# Reading a minibinder's interface with YbeY

The most distinctive residue at this site is a histidine, the middle one of three in the metal-binding motif of the target, endoribonuclease YbeY from Chromobacterium violaceum. A 67-residue minibinder lays its C-terminal strand beside it, while its N-terminal loop and helices cover the neighbouring sheet and loops.

Target sequence: MKKAKRNPLLARLAGRLELTLDVRSDAAALPPPALIRRACQAALRRDVKQAQISIVIVDAAEGRQLNNDYRGKDYATNVLSFALNEGEPVEGLPLFGDLVLCAPVVEQEAAEQNKALMAHYAHLLVHGMLHLQGFDHEEDAEAEAMEVLETVIVKQLGYPDPYHEEHI

Starting binder: MPIPLIFAYLAALLKEGGEEAVRAYFERYLEERRGSLSPEEIARMRRQFELLMEHFRKNGPDLRVRE

Computed backbone of the complex, before any changes:
Amino acid sequence: MKKAKRNPLLARLAGRLELTLDVRSDAAALPPPALIRRACQAALRRDVKQAQISIVIVDAAEGRQLNNDYRGKDYATNVLSFALNEGEPVEGLPLFGDLVLCAPVVEQEAAEQNKALMAHYAHLLVHGMLHLQGFDHEEDAEAEAMEVLETVIVKQLGYPDPYHEEHI
Amino acid sequence: MPIPLIFAYLAALLKEGGEEAVRAYFERYLEERRGSLSPEEIARMRRQFELLMEHFRKNGPDLRVRE
Repeated sequence: MKKAKRNPLLARLAGRLELTLDVRSDAAALPPPALIRRACQAALRRDVKQAQISIVIVDAAEGRQLNNDYRGKDYATNVLSFALNEGEPVEGLPLFGDLVLCAPVVEQEAAEQNKALMAHYAHLLVHGMLHLQGFDHEEDAEAEAMEVLETVIVKQLGYPDPYHEEHI
Repeated sequence: MPIPLIFAYLAALLKEGGEEAVRAYFERYLEERRGSLSPEEIARMRRQFELLMEHFRKNGPDLRVRE
């Protein structure tokens, strides 16, 4: 089915990703909603038929509080994923989860790593979406597999390899 | 005041106030958005909510949180 000028009902029925976006940051350069949707949609694995994902963009104080409350880490991190039902399929049940991006941390990392800010946002959205689907990087083999998949998806979105040291 | 993390909040609400609390939140969520949701969208959200409640009954309110 073609884009919005087509049949609005068919467009809604064909969509398998429902996003909510809550921007709670004063940062001037935030990812546009279209980038967020494209990145999250590209990161959905083929066997995920429906997903309902909450995206929240926060400043450092709230990012720190959330990381401390849920992981016991008293610092703001770039992205947090809150996975409700990862990869256990229940017929008809969407994949559910929250992603929290901390805008000042993302900005600092992009600058330090010489990455375009929107490329870094896209990568972190893909990274978080893979976590919501049960991918992990606690073991070396898991980390390599996840990074390979992230790289494929990010490059399909039109951004450079996120794990290559010279991106700008 | 908006609630920033929908699913983490629902899980915490289930743990503290049980299924009744989660249902009350869901009805408020729908009411706050009634003007922007079609009847079809509301029906779909209600079906998905009931499936979520079945998930919670089977698996509890646990979340996996990663960075």

All structures and binding effects here come from computation, not experiment. Each step makes substitutions in the binder and compares the result with the current lead, initially the starting design.

## The N-terminal loop and helix 3

Q: Binder I6, in the N-terminal loop, touches target S54, and its backbone hydrogen-bonds to target D98. Would an I6F variant lose grip?

A: No, its predicted grip stays about the same, and I6 is kept. Phenylalanine gives up the S54 contact but retains the backbone bond, which may matter more here.

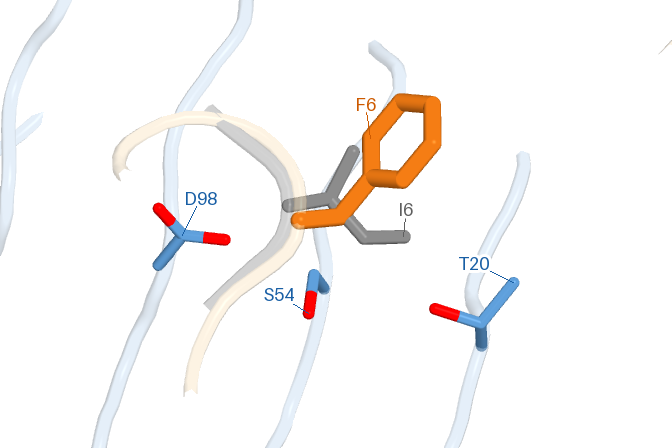
I6F near target T20, S54 and D98, with the old side chain gray, the new one orange and target residues blue. The close-ups each come from a single predicted structure, whose polar contacts are dashed; the text follows the consensus of the predictions, so the two can differ.

Q: Binder F56, in helix 3, rests against target L84. Could F56Y cost some grip?

A: No, the modelled grip is much as before, so the lead stands. Tyrosine still meets L84 and adds a hydrogen bond to its backbone. The shared ring probably does the useful work.

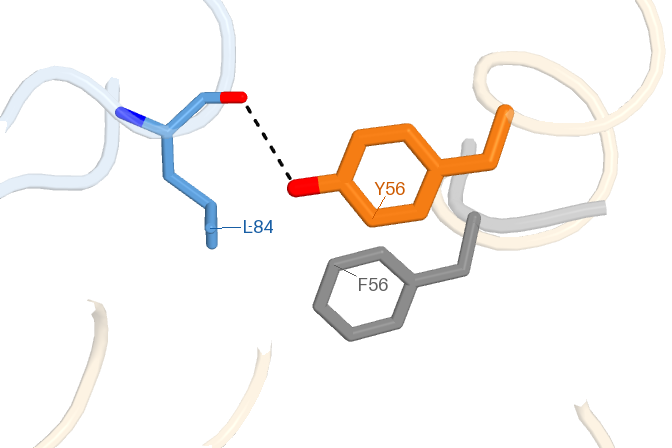
F56Y beside target L84.

Q: Binder I3, in the N-terminal loop, only grazes target D22. How does I3Y affect the favourability of binding?

A: It is computed to be essentially unaffected, and I3 stays. Tyrosine finds no lasting partner, suggesting that this position contributes little.

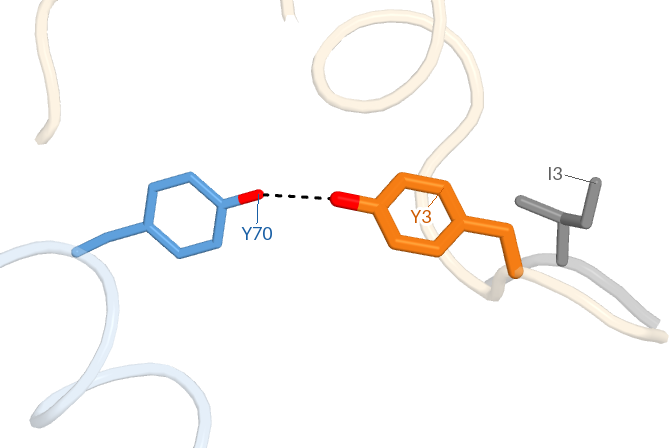
I3Y with target Y70.

Q: Binder Q48, in helix 3, lies against target P94. How would Q48M change engagement?

A: It greatly strengthens predicted engagement, and the variant becomes the current lead. Methionine keeps P94 and also reaches target Q52 and F96. A flexible, nonpolar chain likely suits the proline and aromatic ring better than an amide does. Nearby, binder E54, K58 and N59 gain contacts with a target loop.

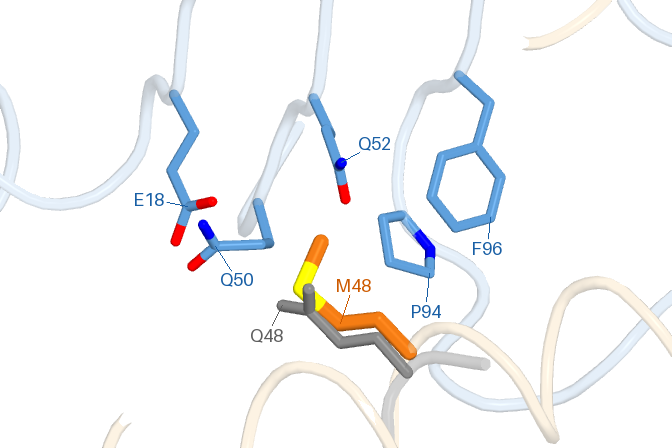
Q48M among target E18, Q50, Q52, P94 and F96.

## Helix 1 and the C-terminal strand

Q: Binder F7, in helix 1, sits against target Q52, F96, G97 and D98. Terminal E67 forms a salt bridge with target R71 and a hydrogen bond with target T77. How does F7R/E67A alter recognition?

A: Predicted recognition worsens sharply, and both substitutions are dropped. Arginine pairs with D98 and bonds to target S54, but leaves Q52, F96 and G97. Alanine loses the salt bridge and T77 bond, though its backbone still binds target H127, H131 and H137. Either substitution could be responsible.

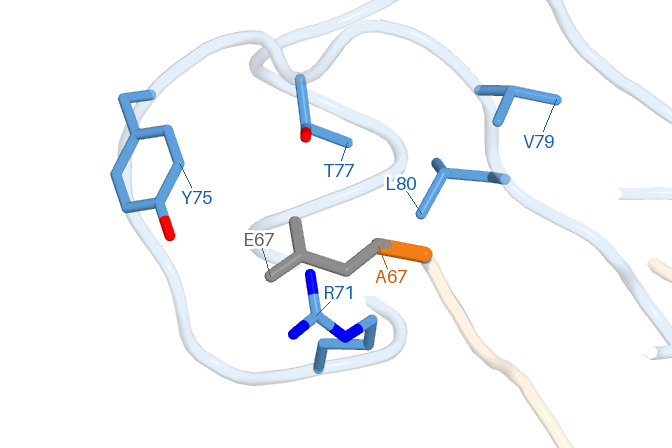
E67A, from F7R/E67A, near target R71, T77 and V79.

Q: Binder L63, in the strand, touches target F82, A83 and L84, while E67 holds target R71 and T77. Any binding penalty from L63D/E67A?

A: Yes, a large predicted penalty, so the lead is unchanged. Aspartate makes no stable contact, alanine keeps only its backbone bonds, and the binder shifts. A charge probably suits the greasy F82 and L84 surface poorly, but neither substitution is tested alone.

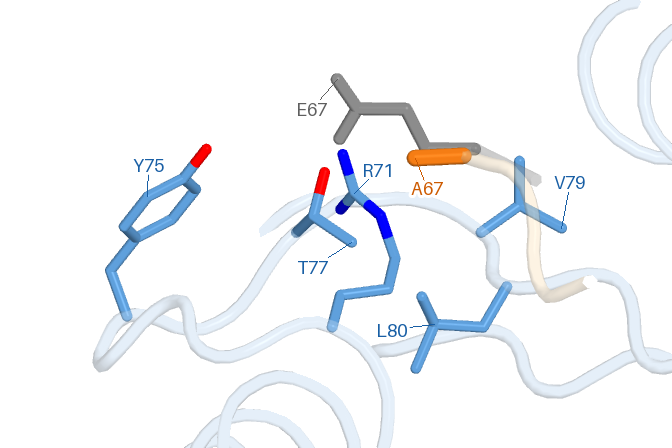
E67A, from L63D/E67A, near target R71, T77 and V79.

Q: Binder R66, in the strand, pairs backbones with target S81, touches target H131 and forms a salt bridge with target D136. Would an R66Y variant lose grip?

A: No, its predicted grip tightens, and it takes over as the current lead. Tyrosine keeps the backbone pairing, lies against target S81, A83, H131 and D136, and hydrogen-bonds to target N85. The ring's fit apparently outweighs the lost salt bridge. Binder R64 also gains a salt bridge with target E86.

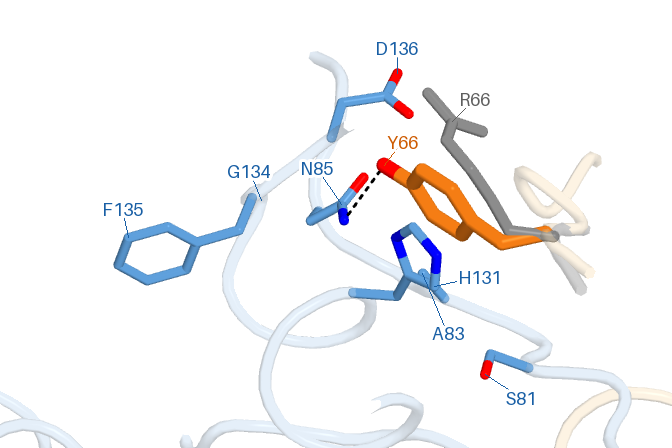
R66Y among target S81, A83, N85, H131 and D136.

## The target's sheet and its flanks

Q: Binder F56 still leans on target L84. Could F56I cost some grip?

A: Yes, the modelled grip loosens greatly, and F56 stays. Isoleucine has no steady hold on the target, and binder M48 loses target F96. Since tyrosine is tolerated, the position seems to need a ring's reach, beyond hydrophobicity alone.

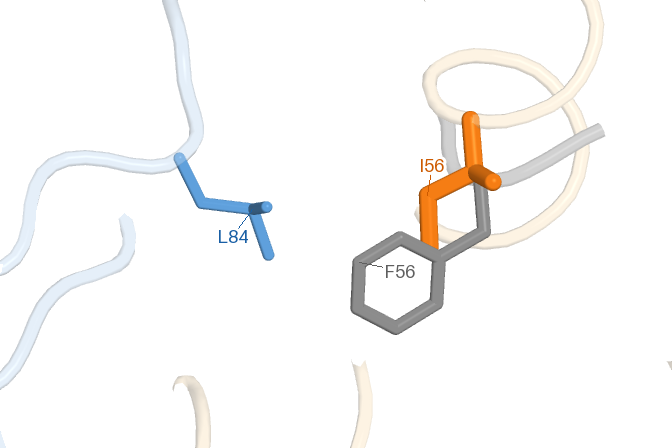
F56I beside target L84.

Q: Binder F7 now contacts target Q52, L84, F96, G97 and D98. How does F7N affect the favourability of binding?

A: The computed favourability falls steeply, so F7 is retained. Asparagine keeps most of these neighbours and adds hydrogen bonds to D98 and the G97 backbone, but loses Q52. Polar bonds seem a poor replacement for a ring beside L84 and F96, which also fits the arginine variant.

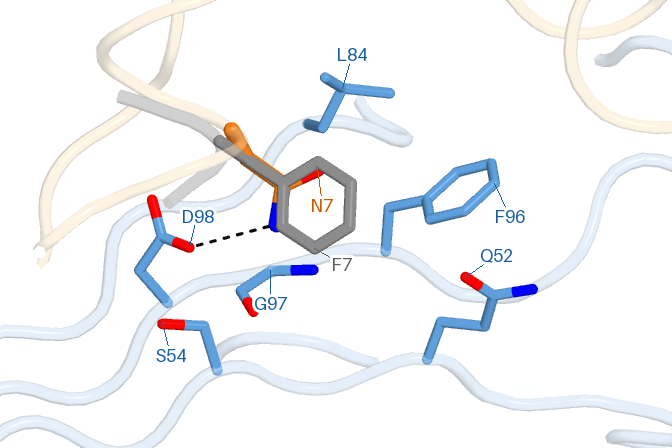
F7N among target Q52, L84, F96, G97 and D98.

Q: Binder E41, in helix 3, touches target L13. How would E41K change engagement?

A: It greatly weakens predicted engagement and is discarded. Lysine has no persistent partner, and binder E54, H55 and K58 lose contacts with a target loop. Charge reversal may disturb how the helix sits, but the local contacts do not explain so large an effect.

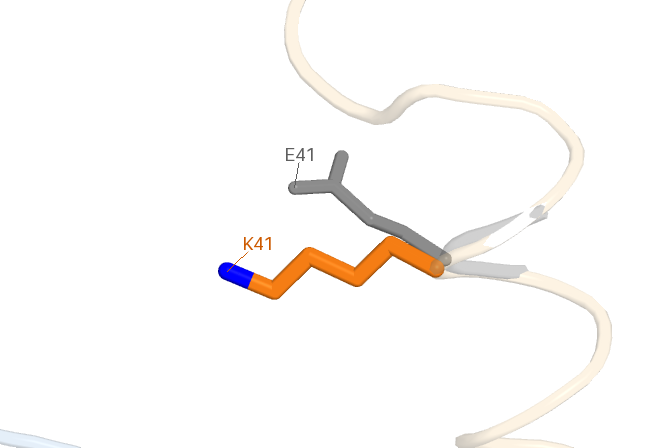
E41K, with the old binder laid onto the new pose and no target residue close enough to draw.

Q: Binder R64, in the strand, pairs backbones with target A83 and forms salt bridges with target E86, D136 and E138. How does R64H alter recognition?

A: Predicted recognition worsens, and R64 stays. Histidine preserves the backbone pairing and hydrogen-bonds to E86, but the salt bridges vanish. Shorter and mostly neutral, it is probably a weaker match for this acidic cluster.

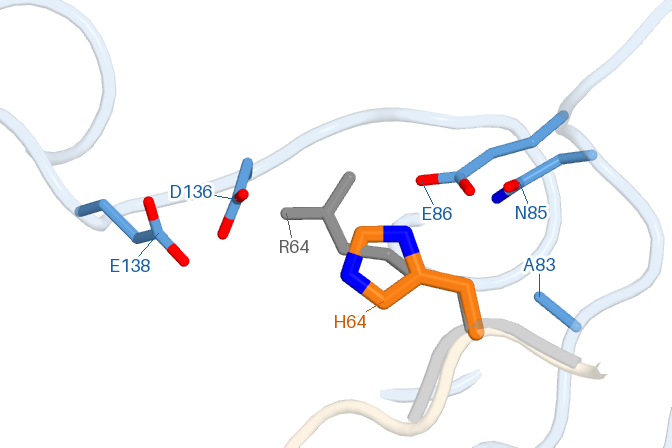
R64H among target A83, E86, D136 and E138.

## Around the target's T20, D22 and R24

Q: Binder L5, in the N-terminal loop, just brushes target T20, Q52 and S54, while L52 in helix 3 touches target F96. Any binding penalty from L5F/L52N?

A: None; the prediction is a bonus, and this becomes the current lead. The binder shifts, with F5 lying on T20 and its backbone bonding to target D22 and S54. The backbone of binder P2 reaches target R24. N52 keeps F96, although binder M48 loses target P94 and F96. A better-seated loop may explain the gain, but the two substitutions cannot be credited separately.

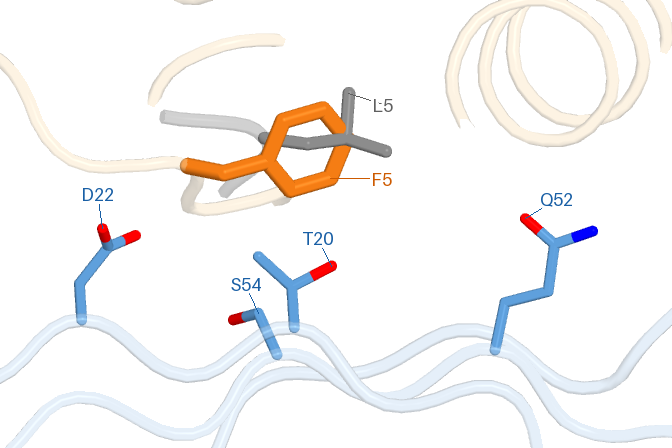
L5F, from L5F/L52N, near target T20, D22, Q52 and S54.

Q: Binder P4, in the loop, nestles against target D22 and R24, and R44 in helix 3 forms a salt bridge with target E18. Would a P4R/R44L variant lose grip?

A: Yes, its predicted grip loosens markedly, and the lead stands. R4 hardly meets R24, and L44 touches E18 without any charge pairing. The backbone bonds from binder P2 and F5 to target R24 and D22 disappear. Either substitution could contribute.

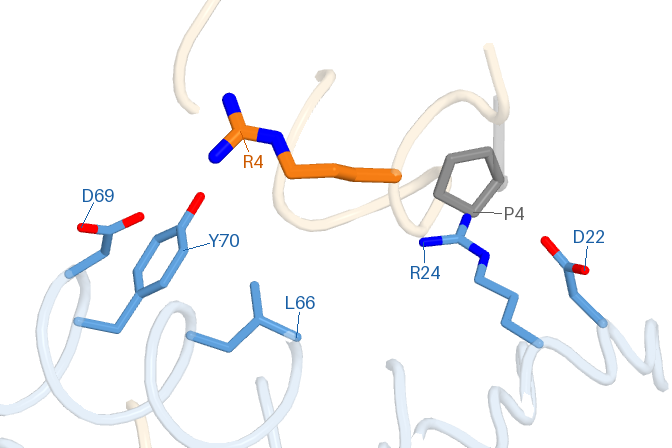
P4R, from P4R/R44L, near target D22, R24, L66 and Y70.

Q: Binder P4 again starts against target D22 and R24. Could P4R alone cost some grip?

A: Yes, the modelled grip is far looser, so P4 stays. Arginine finds a salt bridge with target E62, but leaves D22 and R24, and binder F5 loses its bond to D22. Proline's rigidity plausibly holds the loop in place. P4R suffices for a large loss, leaving the effect of R44L unknown.

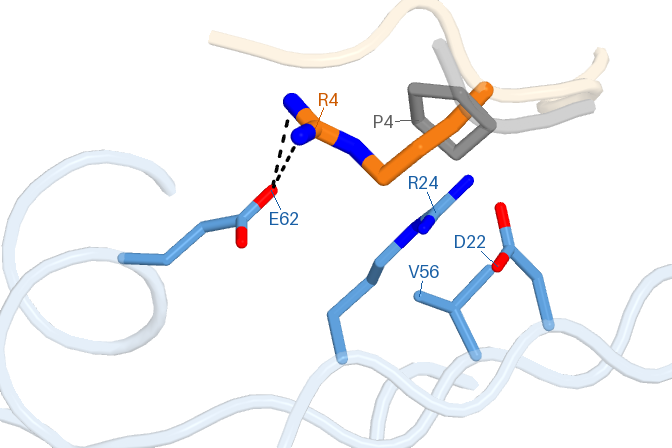
P4R near target D22, R24, V56 and E62.

Q: Binder F5 covers target T20, with backbone bonds to target D22 and S54. How does F5A affect the favourability of binding?

A: It drops heavily in the prediction, and F5 is kept. Alanine sits by target F82 and D98 instead, without those backbone bonds, and binder P4 loses D22. The large side chain probably anchors the loop in this arrangement.

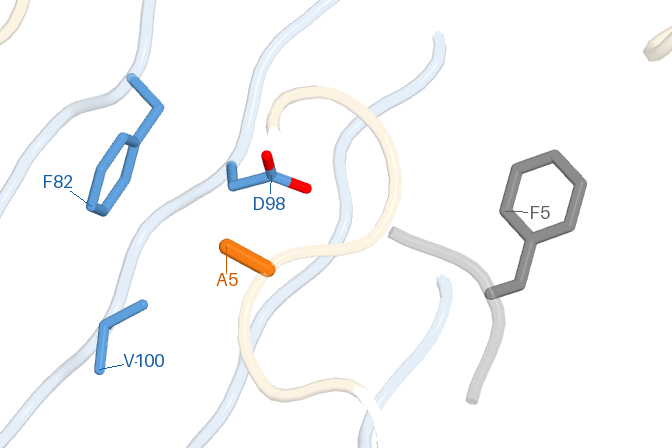
F5A near target F82, D98 and V100, with the old binder laid onto the new pose.

## The binder's helical faces

Q: Binder L51, in helix 3, rests on target P94. How would L51D change engagement?

A: Predicted engagement is much weaker, so L51 remains. Aspartate touches target P94 and F96 and hydrogen-bonds to target Q52, while binder R44 loses its salt bridge with target E18. Placing a carboxylate against nonpolar rings likely costs more than the new bond repays.

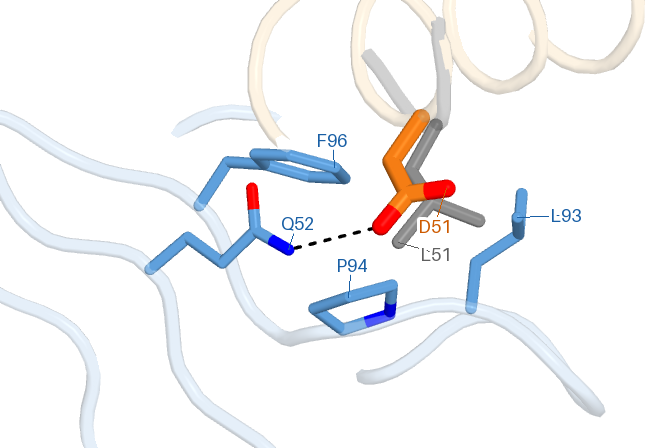
L51D among target Q52, L93, P94 and F96.

Q: Binder Y9, in helix 1, touches target L66. How does Y9F alter recognition?

A: Modelled recognition becomes far worse, and Y9 stays. Phenylalanine has no stable target contact. The hydroxyl appears important, but it shows no hydrogen bond to the target, so the contacts leave the size of the loss unexplained.

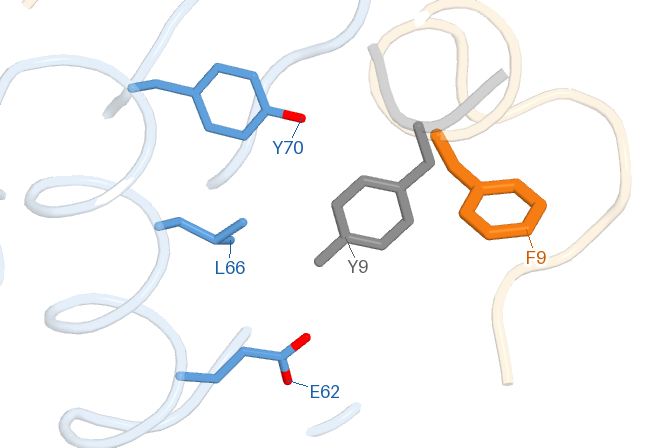
Y9F near target E62, L66 and Y70.

Q: Binder H55, in helix 3, meets target L84, N85 and F96. Any binding penalty from H55L?

A: Essentially none is predicted, and no bonus either, so H55 stays. Leucine keeps those neighbours and adds target V90 and L93. Binder M48 and L63 lose contacts elsewhere, which may offset the extra coverage.

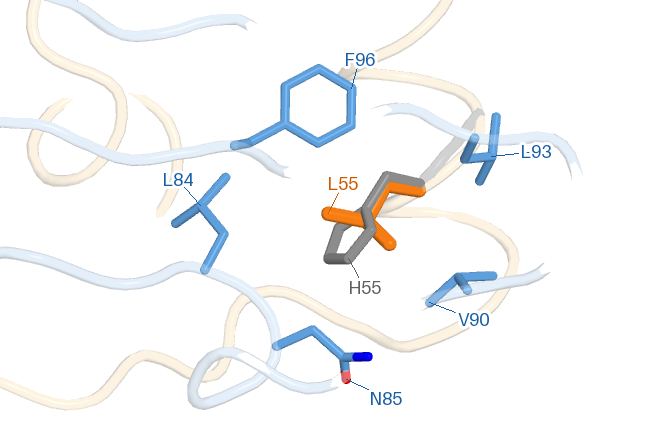
H55L among target L84, N85, V90, L93 and F96.

## The whole interface

The best design carries L5F/Q48M/L52N/R66Y and is predicted, with a confident interface, to bind far better than the start.

Final binder: MPIPFIFAYLAALLKEGGEEAVRAYFERYLEERRGSLSPEEIARMRRMFELNMEHFRKNGPDLRVYE

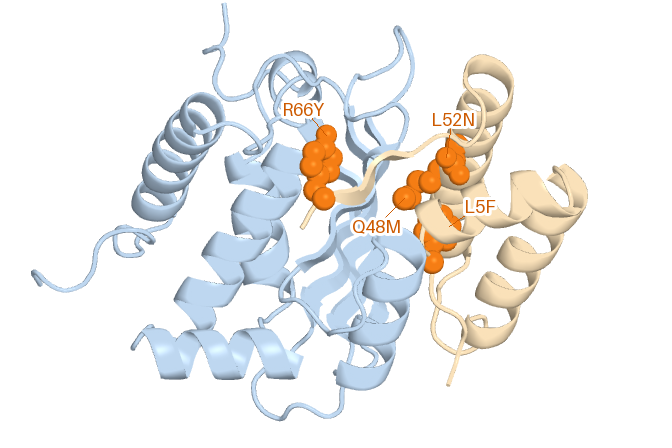
The final complex, with the target pale blue, the binder pale orange and side chains that differ from the start as orange spheres.

Along the target's sheet, the predictions favor a rigid proline at binder position 4 by target D22 and R24, a large ring at 5 over target T20, and phenylalanine at 7 against target L84 and F96. In helix 3 they favor methionine at 48, finally beside target E18 and Q52, leucine at 51 on target P94, and an aromatic at 56 reaching target L84. Binder Y9 and E41 are worth keeping, for less clear reasons.

In the binder's strand, they favor backbone pairing with target S81 and A83, arginine at 64 facing the acidic cluster, and tyrosine at 66 against target H131. Keeping binder L63 and E67 is prudent, though neither is tested alone. Binder positions 3, 6 and 55 tolerate the replacements tried.

The predictions argue against shrinking the rings at binder positions 5, 7 and 56, and against giving up a close fit at 4, 7 or 51 for a new hydrogen bond or salt bridge.